# Substitutions in a minibinder against a DUF2187 protein

The target is a DUF2187 domain-containing protein from Bacillales.

Target sequence: MFHIGDCVVFACDGARGIVLEVNDHSCHVLWEDRFVSWEKKELLTIDEELTKRQTIRVSSNVNHPL

Starting binder sequence: SLAEEIVERLREVVREVRRKGLSPEELAERVYGILEPYMEDKVIADHINNFQMILELKSDEEFERKSNTILRRIKAGLEN

Structure prediction before any mutation:
Amino acid sequence: MFHIGDCVVFACDGARGIVLEVNDHSCHVLWEDRFVSWEKKELLTIDEELTKRQTIRVSSNVNHPL
Amino acid sequence: SLAEEIVERLREVVREVRRKGLSPEELAERVYGILEPYMEDKVIADHINNFQMILELKSDEEFERKSNTILRRIKAGLEN
């Protein structure tokens, strides 16, 4: 189950991102390379370890974009 | 395949916009025209924004690498 703020990995290229929005079939993801896209949930894997730490990382990333 | 044909058309359009120095608005119009039958407007808007961001890159080599990343993600969406 995906939630806003989850850290995810894209199966197609291994990119990491943060979930901005969730609908029935897809997640809207902000990727670490600053691209944004809607991707199907079956192509995403939640990284639970990074997700737990993401409050600290989100604060840092706001000041240091890609 | 259809996905590959769409991606190759997009690649040609994005390269032409870059080479000719066309506006971000012209990029958006051309990309939308190709993707509109296949994707929801919000998905297309994301791809347009991504392409517009890389138009500002100075390096043609980096532009090509980044555009290929966007195109791979478009292909994944078309195939899945």

All structures and binding effects described here are model predictions, not experimental findings.

## Round 1

With glutamine in place of the binder's Asn50, isoleucine in place of Met53 and tryptophan in place of Ile70, predicted binding deteriorates. All three original residues lie against the target's Phe35, and Asn50 also hydrogen-bonds to the backbone of target Val36. The variant has no reliably placed complex. Reshaping three side chains around one ring may spoil the fit, though their effects cannot be separated. The starting design remains the baseline.

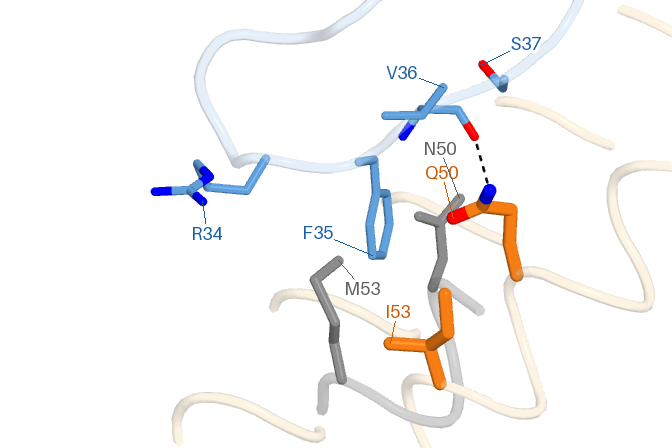
Glutamine in place of Asn50 and isoleucine in place of Met53, with old side chains gray, new ones orange, and target Arg34, Phe35, Val36 and Ser37 blue. In every panel, a dashed line is a polar contact in that particular model; a bond that most other predictions lack is treated as absent in the text.

## Round 2

A binder with glutamate in place of Asp46, aspartate in place of Asn50 and methionine in place of Ala76 is predicted to underperform the baseline badly. On helix 3, Asp46 hydrogen-bonds to target His28 and nestles against that residue, Val36 and Ser37. On helix 4, Ala76 only grazes target Phe10, Cys12 and Leu43. No dependable binding mode emerges, perhaps because the longer acid misplaces its carboxylate or methionine lacks room.

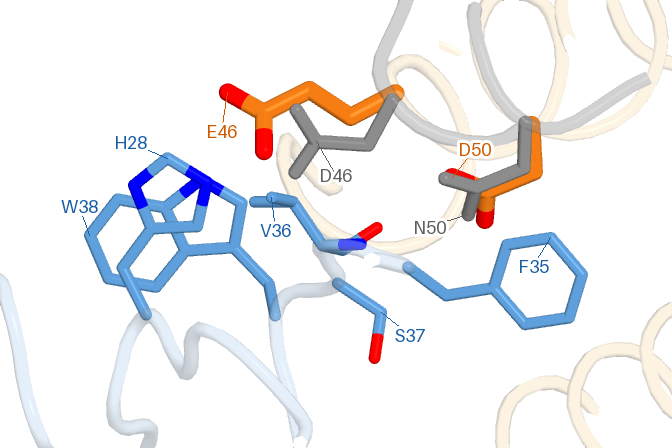
Glutamate in place of Asp46 and aspartate in place of Asn50, overlaid on the baseline pose beside target His28, Phe35 and Val36.

## Round 3

With phenylalanine in place of Val43 and valine in place of Asp46, the binder ends up binding far worse in the model. Val43 normally rests on the target's Trp38, and valine at 46 cannot make aspartate's hydrogen bond to target His28. Losing that bond and adding bulk nearby could both hurt, but the variant's position is too uncertain to tell.

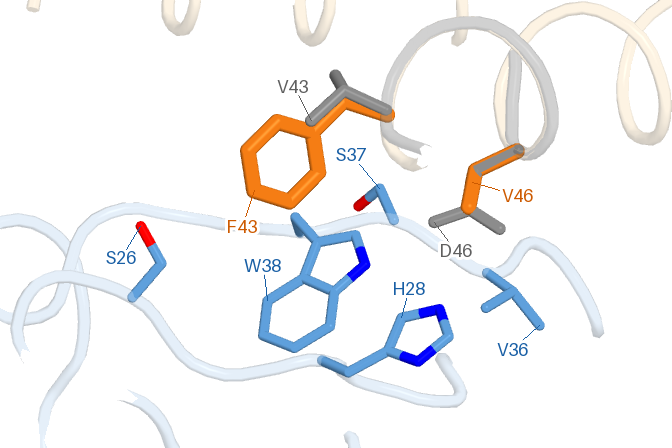
Valine in place of Asp46 and phenylalanine in place of Val43, overlaid on the baseline pose near target His28, Ser37 and Trp38.

## Round 4

With glutamate in place of the binder's Leu22, alanine in place of Gly33 and aspartate in place of Asn68, predicted affinity rises far above the baseline. These positions lie in a loop, helix 2 and helix 4, respectively. None touches the target consistently before or after, so contacts do not explain the gain. Alanine favors helices more than glycine does, making a steadier fold one possibility. All three substitutions pass into the new baseline.

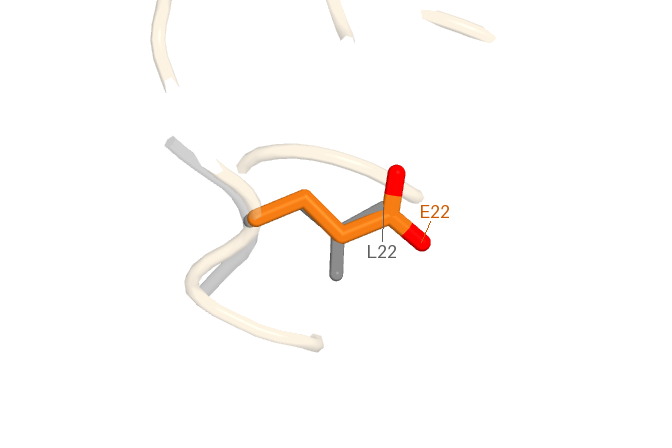
Glutamate in place of Leu22, with no target residue near enough to draw.

## Round 5

Modelled binding is severely impaired with histidine in place of the binder's Lys42, glycine in place of Asp46 and aspartate in place of Asn50. In the baseline, these helix 3 residues meet target Trp38, His28 and Phe35, respectively. The variant finds no convincing position. Glycine both removes the side chain that bonds to His28 and tends to loosen helices, so it is a plausible contributor.

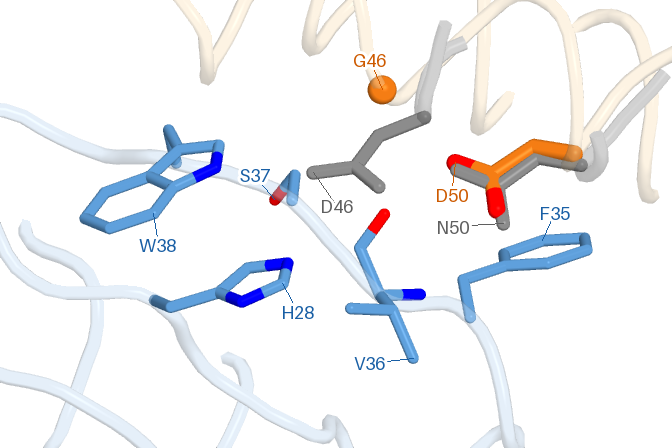
Glycine in place of Asp46 and aspartate in place of Asn50, superposed on the baseline pose by target His28, Phe35 and Val36.

## Round 6

Next come serine in place of Glu36 and isoleucine in place of Arg72. This binder is predicted to bind much more weakly than the baseline. Its Glu36, on helix 2, has no persistent target contact, and Arg72, on helix 4, merely brushes target Asp13. The variant cannot be placed with confidence, and such sparse contacts do not account for so large a loss.

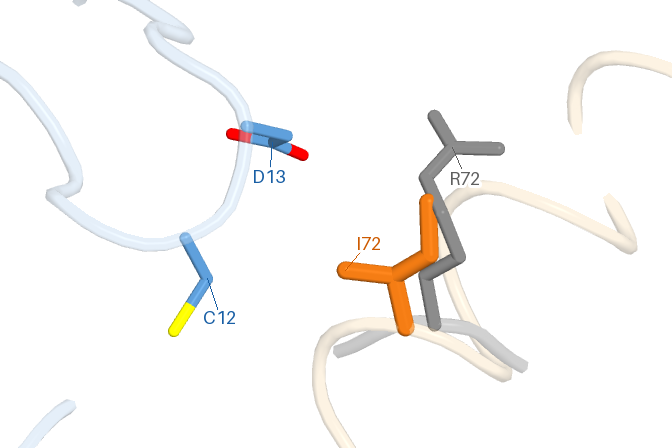
Isoleucine in place of Arg72, beside target Cys12 and Asp13.

## Round 7

For the binder with glycine in place of Val17 and isoleucine in place of Arg72, predicted binding improves. Ile72 settles against target Asp13, which arginine only skimmed, while position 17 on helix 1 stays out of the interface. Binder Met53 loses contact with target Arg34, as does binder Ala76 with target Cys12.

Closer packing at 72 may help, but the same isoleucine appears in round 6, so its value seems to depend on the accompanying change. Both substitutions join the baseline.

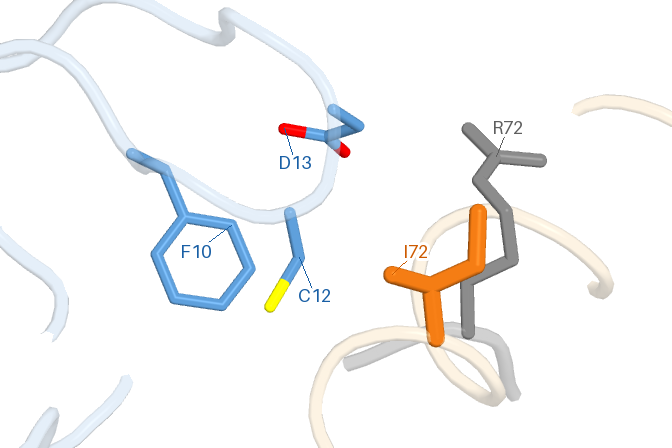
Isoleucine in place of Arg72, with target Phe10, Cys12 and Asp13.

## Round 8

A binder with glutamate in place of Arg9, serine in place of Glu36 and aspartate in place of Asn50 roughly matches the baseline in predicted binding. Positions 9 and 36 make no lasting target contact. Asp50, nearly the same shape as asparagine, still lies against target Phe35 and hydrogen-bonds to the backbone of target Val36. Binder Asp46 trades packing against target Ser37 for packing against His28.

This suggests that Asp50 alone does not explain rounds 2 and 5, nor Ser36 alone round 6. The substitutions are not kept.

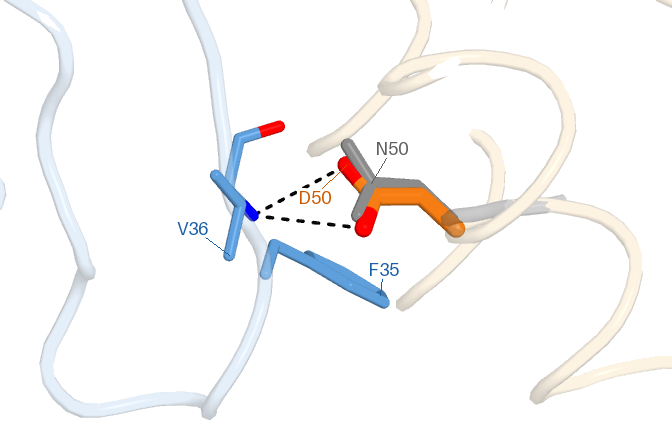
Aspartate in place of Asn50, next to target Phe35 and Val36.

## Round 9

With glutamate in place of Ile54 and lysine in place of Thr69, the binder ends up with far worse computed binding. Both original residues touch target Phe35, and neither replacement does. Glu54 has no stable target partner, while Lys69 forms a salt bridge with target Asp33.

Elsewhere, binder Asp41 pairs with target Lys40, and binder Val43 reaches target Glu39 and Lys40. However, binder Lys42 leaves target Trp38, and binder Asp46 loses its hydrogen bond to target His28 and its contact with Val36. New salt bridges apparently cannot repay these losses.

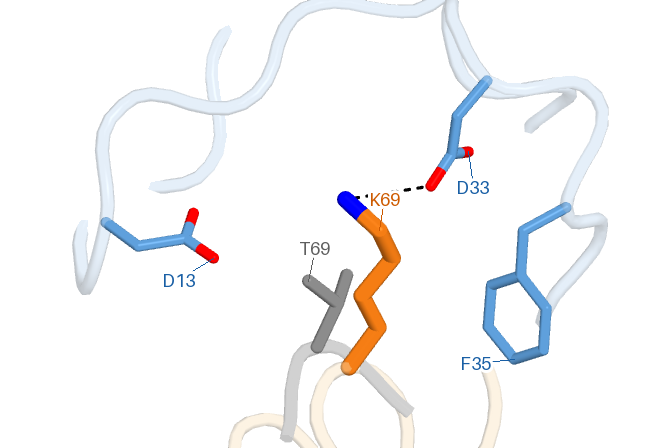
Lysine in place of Thr69, with target Asp13, Asp33 and Phe35.

## Round 10

With threonine in place of the binder's His47, tryptophan in place of Asn50 and aspartate in place of Asn80, expected affinity sinks far below the baseline. His47 hardly meets target Ser37, but the terminal Asn80 touches target Leu43 and hydrogen-bonds through its backbone to target Lys40. The variant gives no trustworthy complex. One suspect is the large indole at 50, where a compact polar group normally reaches the target backbone.

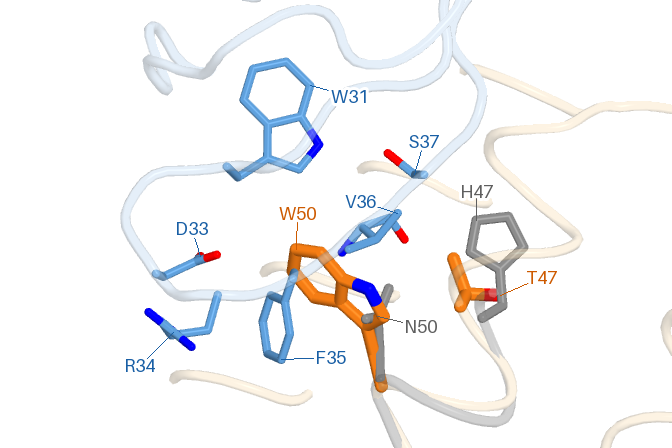
Tryptophan in place of Asn50 and threonine in place of His47, overlaid on the baseline pose near target Phe35, Val36 and Ser37.

## Round 11

Predicted binding is greatly impaired with alanine in place of the binder's Val43 and tyrosine in place of Arg73. Alanine scarcely reaches target Trp38. Arg73 lies against target Phe10 and Trp31 while forming salt bridges with target Asp13 and Asp33. Tyrosine keeps the aromatic contacts and adds target Phe35 and Ser37, but forfeits the charge pairing. This acid-flanked site probably prefers a cation, although the shorter side chain at 43 may share the blame.

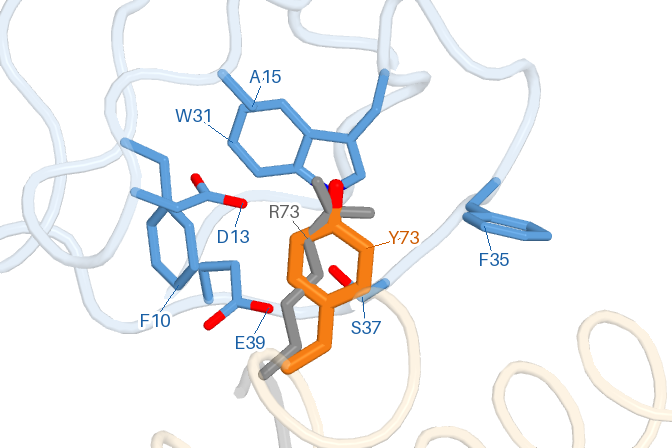
Tyrosine in place of Arg73, among target Phe10, Asp13, Trp31, Phe35 and Ser37.

## Round 12

Here the binder takes glutamine in place of Met53, glycine in place of Ile70 and leucine in place of Ile72. It is predicted to bind far more weakly than the baseline. Met53 and Ile70 normally meet target Phe35 from helices 3 and 4, and Ile72 meets target Asp13. The new arrangement is unresolved, but a polar amide and a missing side chain would plausibly strip nonpolar cover from Phe35.

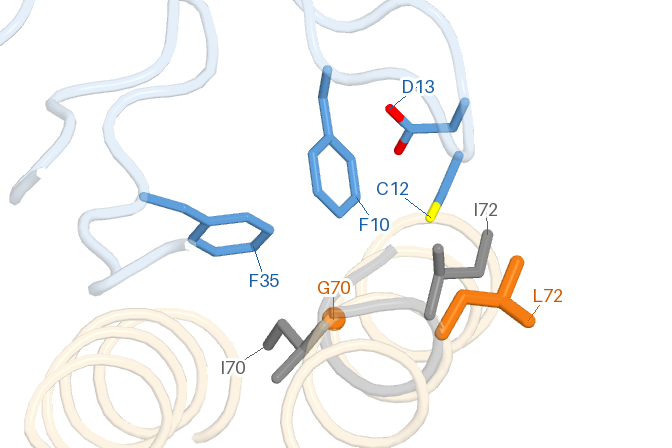
Leucine in place of Ile72 and glycine in place of Ile70, superposed on the baseline pose with target Phe10, Asp13 and Phe35.

## Round 13

For the binder with glycine in place of Val43, glutamate in place of Asp46 and tryptophan in place of Ile54, modelled binding deteriorates sharply. These helix 3 positions normally engage target Trp38, His28 and Phe35, respectively, and no clear docking survives. Glycine offers Trp38 no side chain, glutamate may overshoot His28, and tryptophan may crowd Phe35. Any of them could contribute.

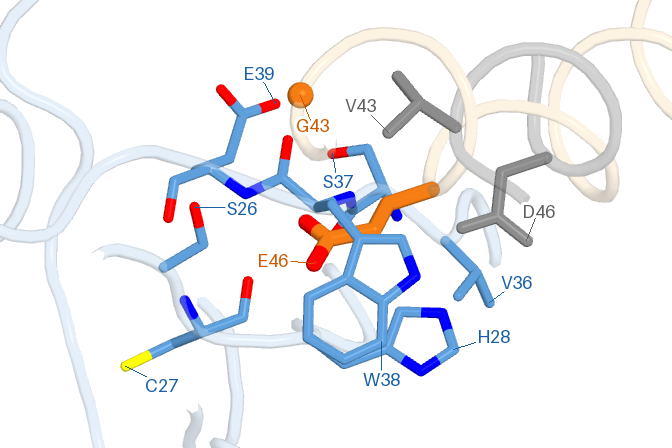
Glutamate in place of Asp46 and glycine in place of Val43, overlaid on the baseline pose by target His28, Ser37 and Trp38.

## Round 14

A binder with valine in place of Ile70 and threonine in place of Ile72 is predicted to underperform the baseline by a wide margin. Val70 still sits against target Phe35, whereas Thr72 only grazes target Asp13. Both side chains are smaller, so looser packing along helix 4 is a reasonable guess, though the contact changes are modest for such a drop.

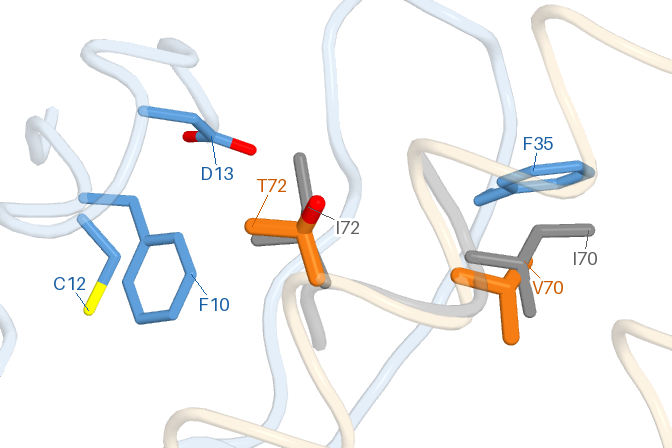
Threonine in place of Ile72 and valine in place of Ile70, with target Phe10, Cys12, Asp13 and Phe35.

## Round 15

With leucine in place of Asp46, isoleucine in place of Thr69 and alanine in place of Arg73, the binder ends up binding far worse in the prediction. Its placement is uncertain, including whether position 69 still meets target Phe35. Leucine cannot hydrogen-bond to target His28, and alanine cannot pair with target Asp13 or Asp33, so both helices probably lose a polar anchor.

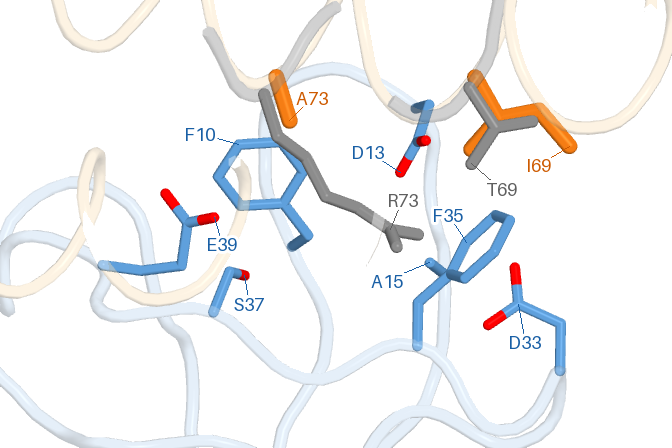
Alanine in place of Arg73 and isoleucine in place of Thr69, overlaid on the baseline pose near target Phe10, Asp13, Asp33 and Phe35.

## Round 16

With valine in place of the binder's Lys42 and methionine in place of Asp46, computed affinity falls far below the baseline. The model settles on no reliable complex. Valine may be too short to lie along target Trp38 as lysine does, and methionine lacks the carboxylate that engages target His28.

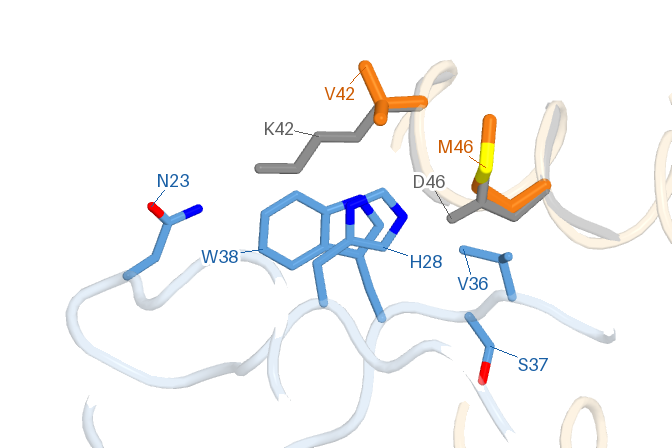
Methionine in place of Asp46 and valine in place of Lys42, superposed on the baseline pose beside target His28, Val36 and Trp38.

## Round 17

Predicted binding is heavily impaired with phenylalanine in place of the binder's Val43 and valine in place of Ile70. Phe43 keeps target Trp38 and spreads onto target Ser26, Glu39 and Lys40, while Val70 retains target Phe35. Binder Lys42 gains a hydrogen bond to target Ser26, and binder Asn80 gains packing against target Lys40. These added contacts do not explain the loss. Phe43 also appears in round 3 and Val70 in round 14, so either could be responsible.

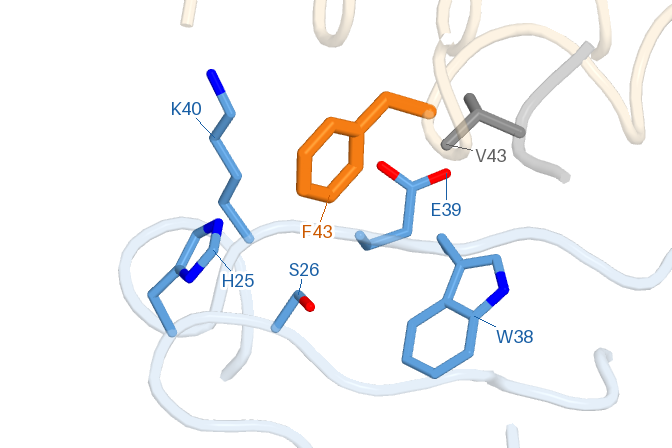
Phenylalanine in place of Val43, with target Ser26, Trp38, Glu39 and Lys40.

## The best design and what the target wants

The best design is the round 7 baseline, predicted to bind far better than the start. It carries Glu22, Ala33 and Asp68 from round 4, plus Gly17 and Ile72.

Final binder sequence: SLAEEIVERLREVVREGRRKGESPEELAERVYAILEPYMEDKVIADHINNFQMILELKSDEEFERKSDTILIRIKAGLEN

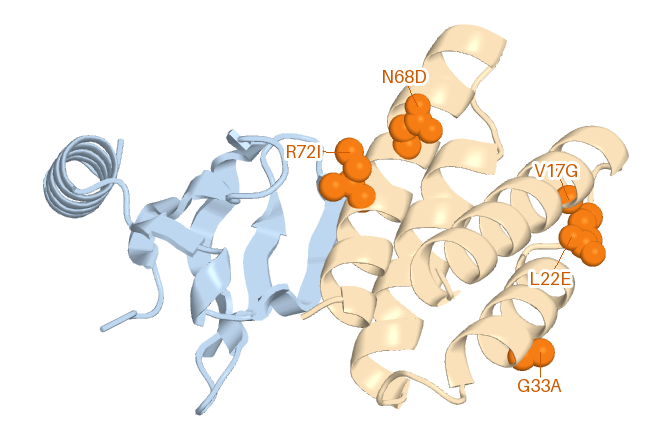
The whole final complex, with the target pale blue, the binder pale orange and side chains that differ from the start as orange spheres.

The predictions favor a binder whose helices 3 and 4 surround the target's Phe35 with Met53, Ile54, Lys66, Thr69 and Ile70, a largely nonpolar cradle. Binder position 50 suits a compact polar residue, asparagine or aspartate, that touches this ring and bonds to the backbone of target Val36.

On helix 3, the predictions favor the short acid Asp46 for target His28, and the aliphatic surfaces of Lys42 and Val43 for target Trp38. On helix 4, they favor Arg73, which serves both the target's aromatic Phe10 and Trp31 and its acidic Asp13 and Asp33. In the final sequence, binder Ile72 adds packing against Asp13, and binder Asn80 meets target Lys40 and Leu43.

The predictions disfavor replacing the binder's Asp46 or Arg73, resizing its Val43 or Ile70, and adding bulk or charge at its Ile54, although each warning rests on combined substitutions. Extra contacts alone are a poor guide, since the largest predicted gain comes from positions with no steady hold on the target.